# Editing a minibinder against a phasin family protein

Our target was a phasin family protein from Gammaproteobacteria: MNDTMMQPLESMKAMLNMQADALSKTVEAQQKAGEAFTEFFRTEASKAQSLKSPEEFLEFNVSSCQKLFELLKSQGEVFNSVAEETREAVMKMYTPASK

We started from this 81-residue minibinder: SEEVEEDMRIIVLIYQRLAELAEQIEEYQKKIASSDEDDDDEGEEAAAIIPFPIRQMVALLVLLPRLVRRIAAAVAEEESS

A model of the two together, with the target as the first chain:
Amino acid sequence: MNDTMMQPLESMKAMLNMQADALSKTVEAQQKAGEAFTEFFRTEASKAQSLKSPEEFLEFNVSSCQKLFELLKSQGEVFNSVAEETREAVMKMYTPASK
Amino acid sequence: SEEVEEDMRIIVLIYQRLAELAEQIEEYQKKIASSDEDDDDEGEEAAAIIPFPIRQMVALLVLLPRLVRRIAAAVAEEESS
Repeated sequence: MNDTMMQPLESMKAMLNMQADALSKTVEAQQKAGEAFTEFFRTEASKAQSLKSPEEFLEFNVSSCQKLFELLKSQGEVFNSVAEETREAVMKMYTPASK
Repeated sequence: SEEVEEDMRIIVLIYQRLAELAEQIEEYQKKIASSDEDDDDEGEEAAAIIPFPIRQMVALLVLLPRLVRRIAAAVAEEESS
């Protein structure tokens, strides 16, 4: 019921907040990361335009967060802890709503 | 279902806006990187402006879970039929 969806959404919110924090640190810490983030969000926006069903959107959001995790790791070790928190939040987002 | 379609359209717009904001931050980063501290105030002004697009990105990223939650609820209702 309502509890069934609360955990995934809270993890998604936490993960999105960590994405925003990671972007702020990128602006302050690594200049070359800005180009990568621009390309990432442009690509995800293009993919989102092609989606047709709500199930695809749910899967898209999980996939997008996983790609952001990998992008953070590829940009250097300074974002490694943030990347691990993002991965953990994605895992919690898929926590079953079974009870 | 039309409410879900509206939420899906809004998500697309959010990602498009995020790309625009990231592009703005990248432009400001280039001004900071290319400015020598001896030569101008342009790097300092760019650094002062960067928090505004970051704040907009954070606001959009907070909106996403609300839309995702509504879509997930609608999908769960259809699966129960």

The site was mostly helical. It offered hydrophobic side chains, including target F37, F41, F57, L58 and L68, among polar and charged ones such as E35, T38, R42 and N61.

Every structure and every effect on binding here came from computation, not experiment. A script chose the edits and made each variant from the best design so far, which we'll call the baseline. The first baseline had no reliable pose on the target.

## 1. V68A

For V68A, the model expected binding to stay about level. The smaller side chain, on the binder's second helix, rested against target N61. A pose had emerged, but it brought no clear advantage, and valine stayed.

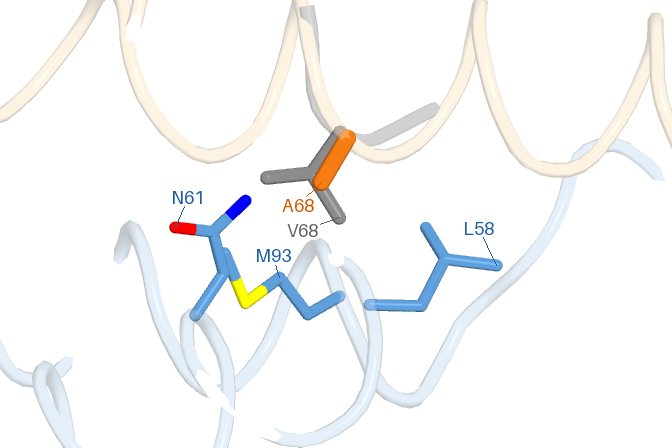
V68A near target L58, N61 and M93, with the old binder laid onto the new pose, the old side chain gray, the new one orange and target residues blue. The close-ups each come from a single predicted structure, whose polar contacts are dashed; some don't hold up in repeat predictions, and the text doesn't count them.

## 2. L18F and R69W

Through L18F and R69W, each binder helix acquired an aromatic ring, and predicted affinity fell. Neither design had a dependable pose, so contacts could not explain the drop. Both edits were discarded.

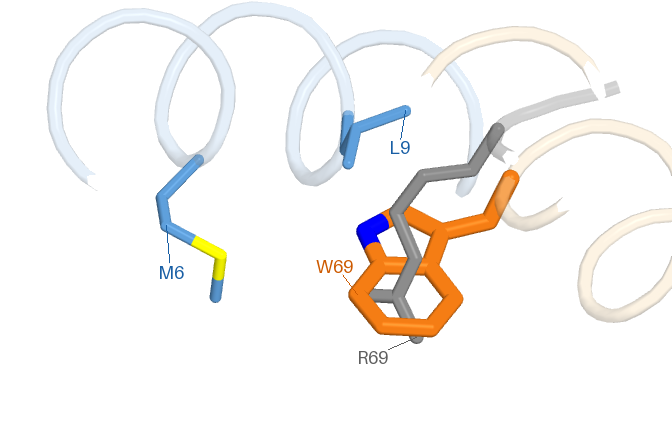
R69W with target M6 and L9.

## 3. L64K

Here's what L64K did: it raised predicted affinity. The binder now settled into a defined pose, with the lysine on its second helix hydrogen-bonding to target N61. Lysine can donate a hydrogen bond to an asparagine's amide oxygen, which leucine's side chain cannot, and that probably helped locate the helix. This became the baseline.

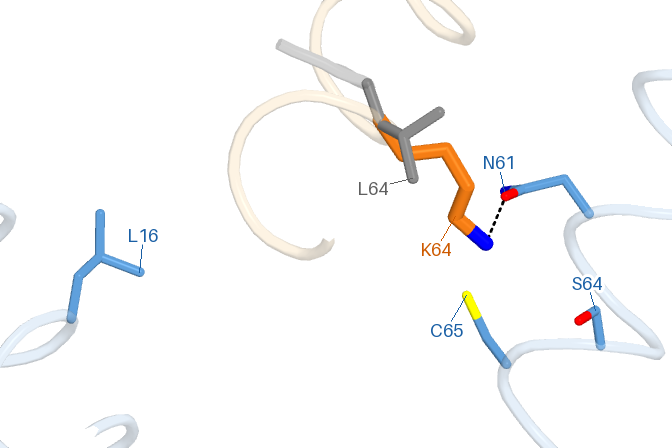
L64K with target L16, N61, S64 and C65.

## 4. A22M and A72V

Introducing A22M and A72V lowered predicted binding sharply. On the first helix, binder A22 had nestled against target F37 and T38, with a backbone hydrogen bond to T38. On the second, A72 had met target L58. With both enlarged, the pose became uncertain. Crowding at either spot was plausible, and both alanines stayed.

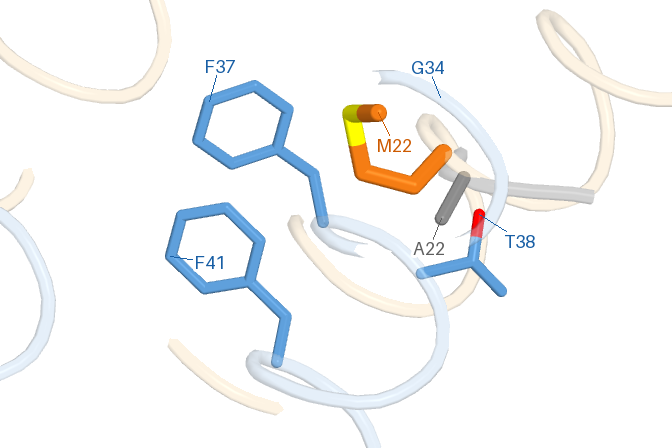
A22M with target G34, F37, T38 and F41.

## 5. L18F and E26Q

For L18F with E26Q, the computed verdict on binding was unfavorable. Along the first helix, L18 had leaned on target F41, while E26 had lain against target G34 and E35 and hydrogen-bonded to T38. The variant had no trustworthy pose and was dropped. L18F had now appeared in two setbacks, though never alone.

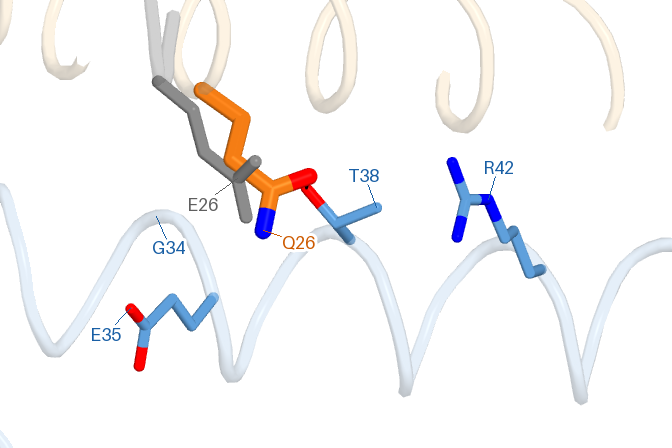
E26Q with target G34, E35, T38 and R42.

## 6. L18H and R55H

For L18H with R55H, the model expected binding to fall, and it could no longer place the binder reliably. Binder R55, on the second helix, had made no consistent contact, whereas L18 had touched target F41. Putting a polar histidine beside that ring seemed the likelier cost. Neither edit was kept.

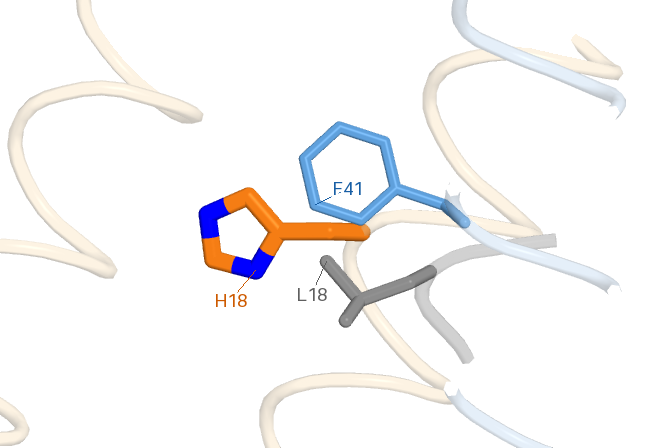
L18H with target F41.

## 7. K64F

The binder was modified through K64F, and its predicted affinity plunged. Phenylalanine could not reproduce lysine's hydrogen bond to target N61, and the defined pose disappeared. Leucine and phenylalanine had both fared worse than lysine, suggesting that this position needed a polar partner for N61. K64 stayed.

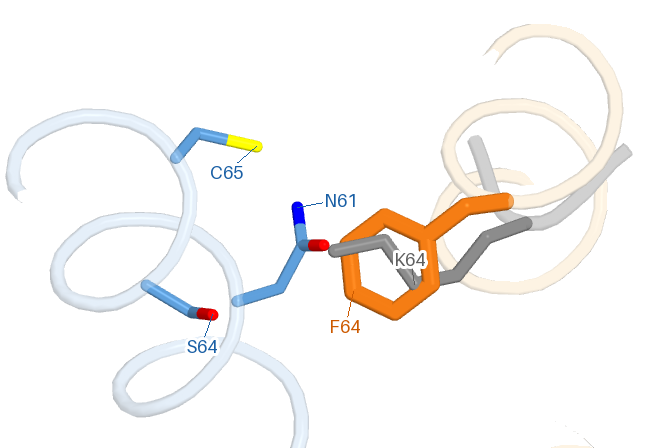
K64F near target N61, S64 and C65, with the variant laid onto the earlier design's pose.

## 8. I54E

Here's what I54E did: it left predicted affinity roughly unchanged. The isoleucine, on the second helix, had touched target L23, S24 and V27, while glutamate found no lasting partner. Binder V58 also lost target A20, and binder V62 lost target L16. Apparently that patch contributed little. With no clear gain, the baseline kept I54.

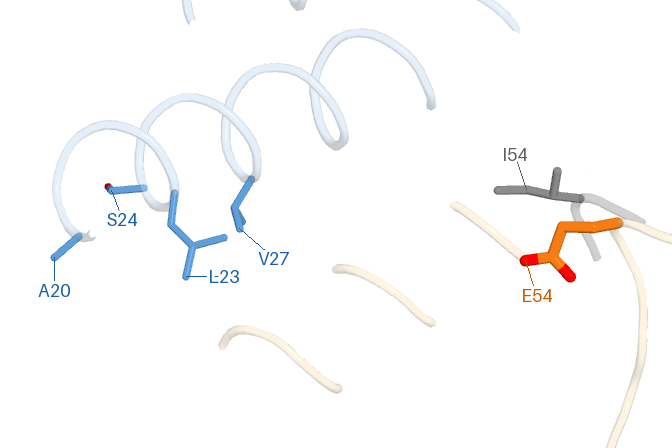
I54E with target A20, L23, S24 and V27.

## 9. A22L

Introducing A22L lowered modelled binding. Where alanine had fitted against target F37 and T38, leucine left the binder without a convincing pose. This time the edit stood alone, so we could blame position 22. The helices probably approached too closely there for a larger side chain, and alanine was retained.

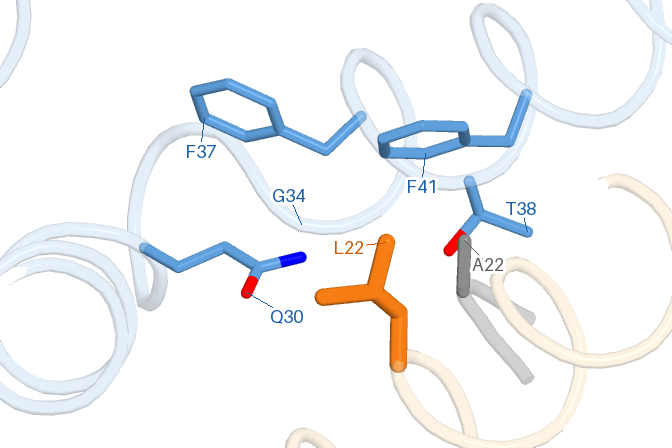
A22L with target Q30, G34, F37, T38 and F41.

## 10. L61W

For L61W, the predicted binding verdict was favorable. Leucine, on the binder's second helix, had reached only target L68. Tryptophan kept that contact and extended to target F41 and C65. Its broad ring likely filled hydrophobic space that leucine had left open. W61 joined K64 in the baseline.

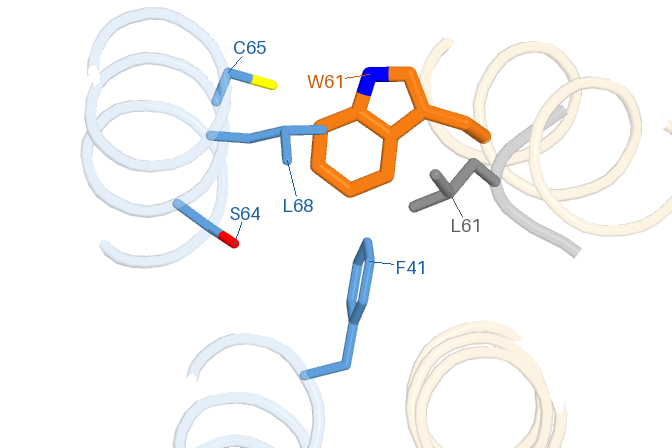
L61W with target F41, S64, C65 and L68.

## 11. E26Q

For E26Q alone, the model expected binding to rise. The binder's glutamate had sat close to target E35, negative beside negative. Glutamine kept the E35 contact and the hydrogen bond to target T38, and also touched G34, presumably while relieving the repulsion. The pose shifted, and binder Q29 met target Q30.

The edit was carried forward. It also pointed to L18F as the problem in variant 5, although the baseline had changed in between.

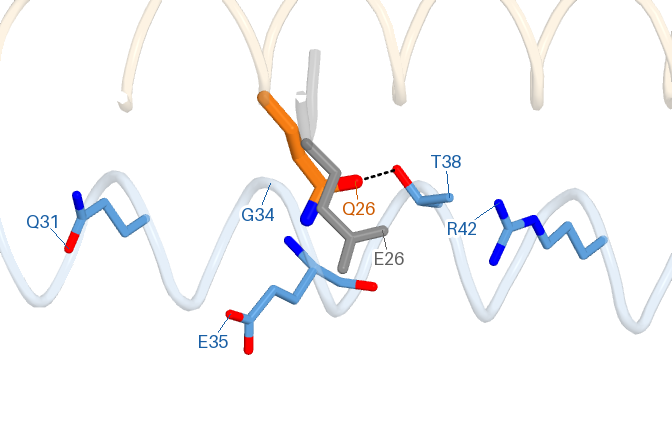
E26Q with target Q31, G34, E35, T38 and R42.

## 12. A22D and V68S

Through A22D and V68S, the binder became more polar, and predicted affinity fell steeply. Binder A22 had lain against target F37 and T38, and binder V68 against target N61; now no reliable pose remained. Burying a charge at the apparently tight position 22 could have been costly, but serine's share was unknown. Both edits were set aside.

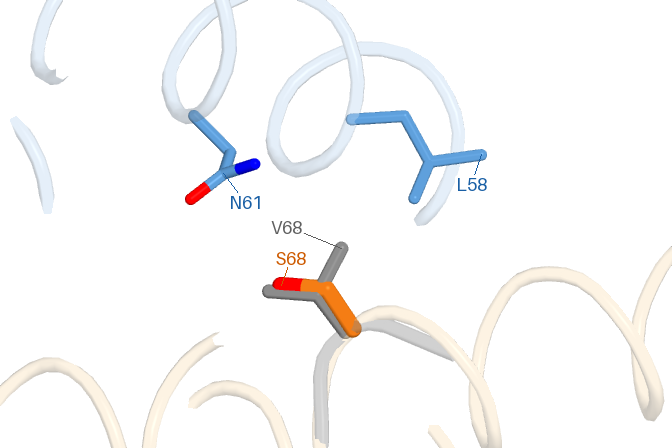
V68S near target L58 and N61, with the variant laid onto the earlier design's pose.

## 13. Y15W and W61F

Here's what Y15W and W61F did together: they greatly lowered predicted affinity. On the first helix, Y15 had contacted target F41, E44, A45 and F60 and hydrogen-bonded to S64. Tryptophan kept those neighbors and added A48, but lost the hydrogen bond.

Meanwhile, binder position 61 gave up target F41, C65 and L68 for L23. The pose moved, with new contacts including binder I54 against target V27. Losing the W61 packing was a plausible cause, but the pair could not prove it. The baseline stood.

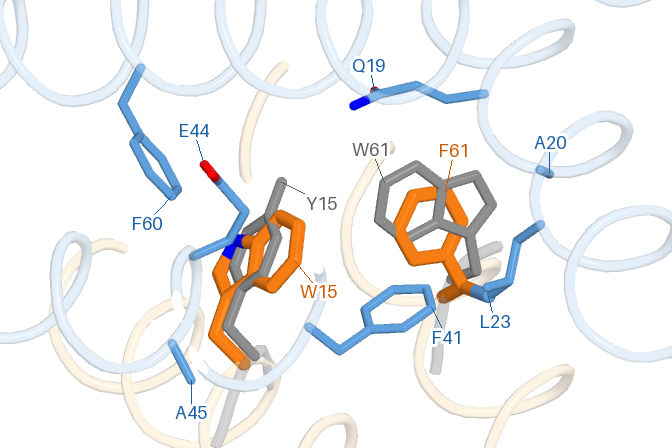
Y15W and W61F near target L23, F41, E44, A45 and F60, with the old binder laid onto the new pose.

## 14. M8Q and A19L

Introducing M8Q and A19L on the first helix weakened predicted binding. Position 8 still touched target P54 and F57, and position 19 still touched target F41 and R42, though binder Q29 lost target Q30. Those contacts explained little. Glutamine may have suited its hydrophobic neighbors poorly, or leucine may have been too bulky. Neither was kept.

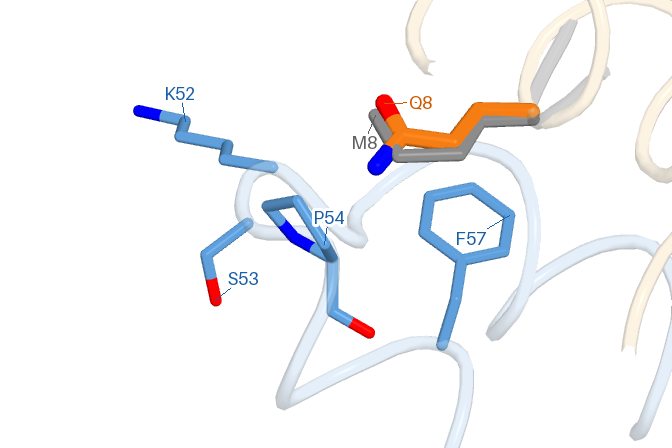
M8Q near target K52, S53, P54 and F57, with the old binder laid onto the new pose.

## 15. Y15W and V75E

For Y15W with V75E, the computed verdict on binding was favorable. Tryptophan traded tyrosine's hydrogen bond for wider packing, adding target F40, A48 and S64 to F41, E44, A45 and F60. On the second helix, V75 had touched target P54, E55 and L58, and glutamate kept only P54. Binder A22 gained packing against target F41 and lost it against T38, while binder Q29 left target Q30.

Both edits entered the baseline. The larger ring may have helped, but neither edit was tested alone. Since W15 was evidently tolerable beside W61, W61F looked the likelier culprit in variant 13.

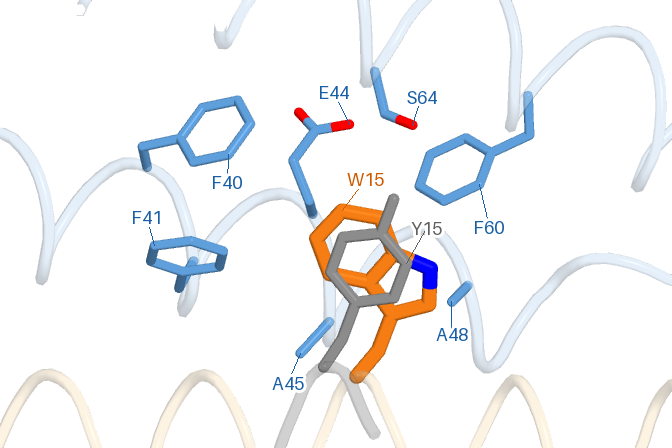
Y15W with target F40, F41, E44, A45, A48, F60 and S64.

## 16. L18M

For L18M, the model expected binding to hold about steady. Methionine lay against target F41 just as leucine had. Set beside the phenylalanine and histidine variants, this suggested a preference for a hydrophobic side chain without a ring, although those edits had come with companions. L18 stayed.

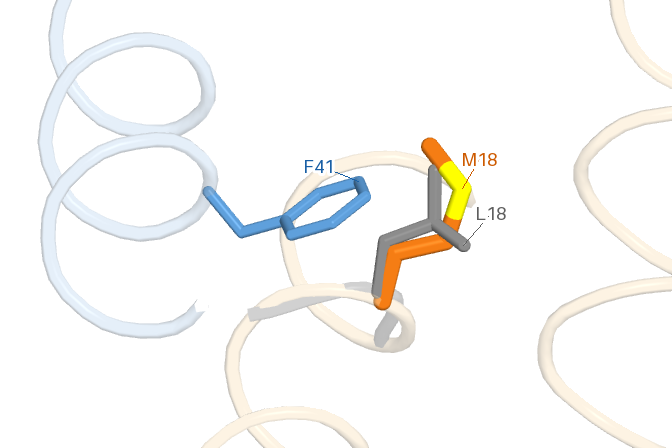
L18M near target F41, with the old binder laid onto the new pose.

## What this target wanted

The best design carried Y15W, E26Q, L61W, K64 from L64K, and V75E. It had a confidently modelled interface and was predicted to bind far better than the start.

Here was its sequence: SEEVEEDMRIIVLIWQRLAELAEQIQEYQKKIASSDEDDDDEGEEAAAIIPFPIRQMVALWVLKPRLVRRIAAAEAEEESS

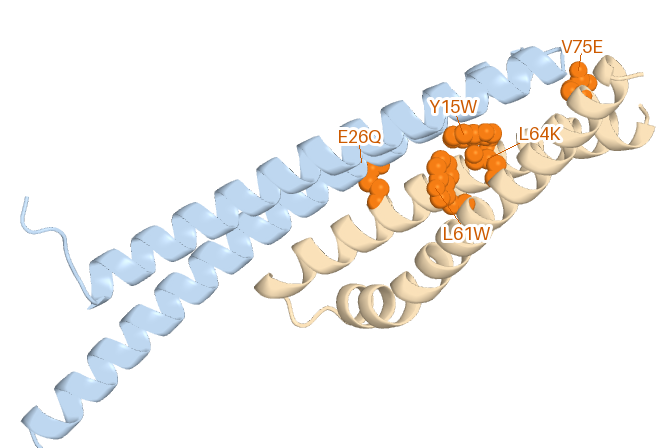
The whole final complex, with the target pale blue, the binder pale orange and side chains that differ from the start as orange spheres.

The predictions favored a hydrophobic core around target F41, with large aromatic rings at binder positions 15 and 61 and leucine or methionine at 18. Binder A19, A22 and M57 completed that cluster. Farther along, binder V4, M8, I11, V12, I71 and A72 covered the patch formed by target P54, F57 and L58, though none was tested alone.

Around the core, the predictions favored matched polar groups: lysine at binder position 64 for target N61, and neutral glutamine at 26 for target T38. Binder E23, never edited, formed a salt bridge with target R42.

They disfavored enlarging binder A22, placing a negative charge beside target E35, and making binder position 64 hydrophobic. Less certainly, they also argued against a ring at 18 or a smaller ring at 61.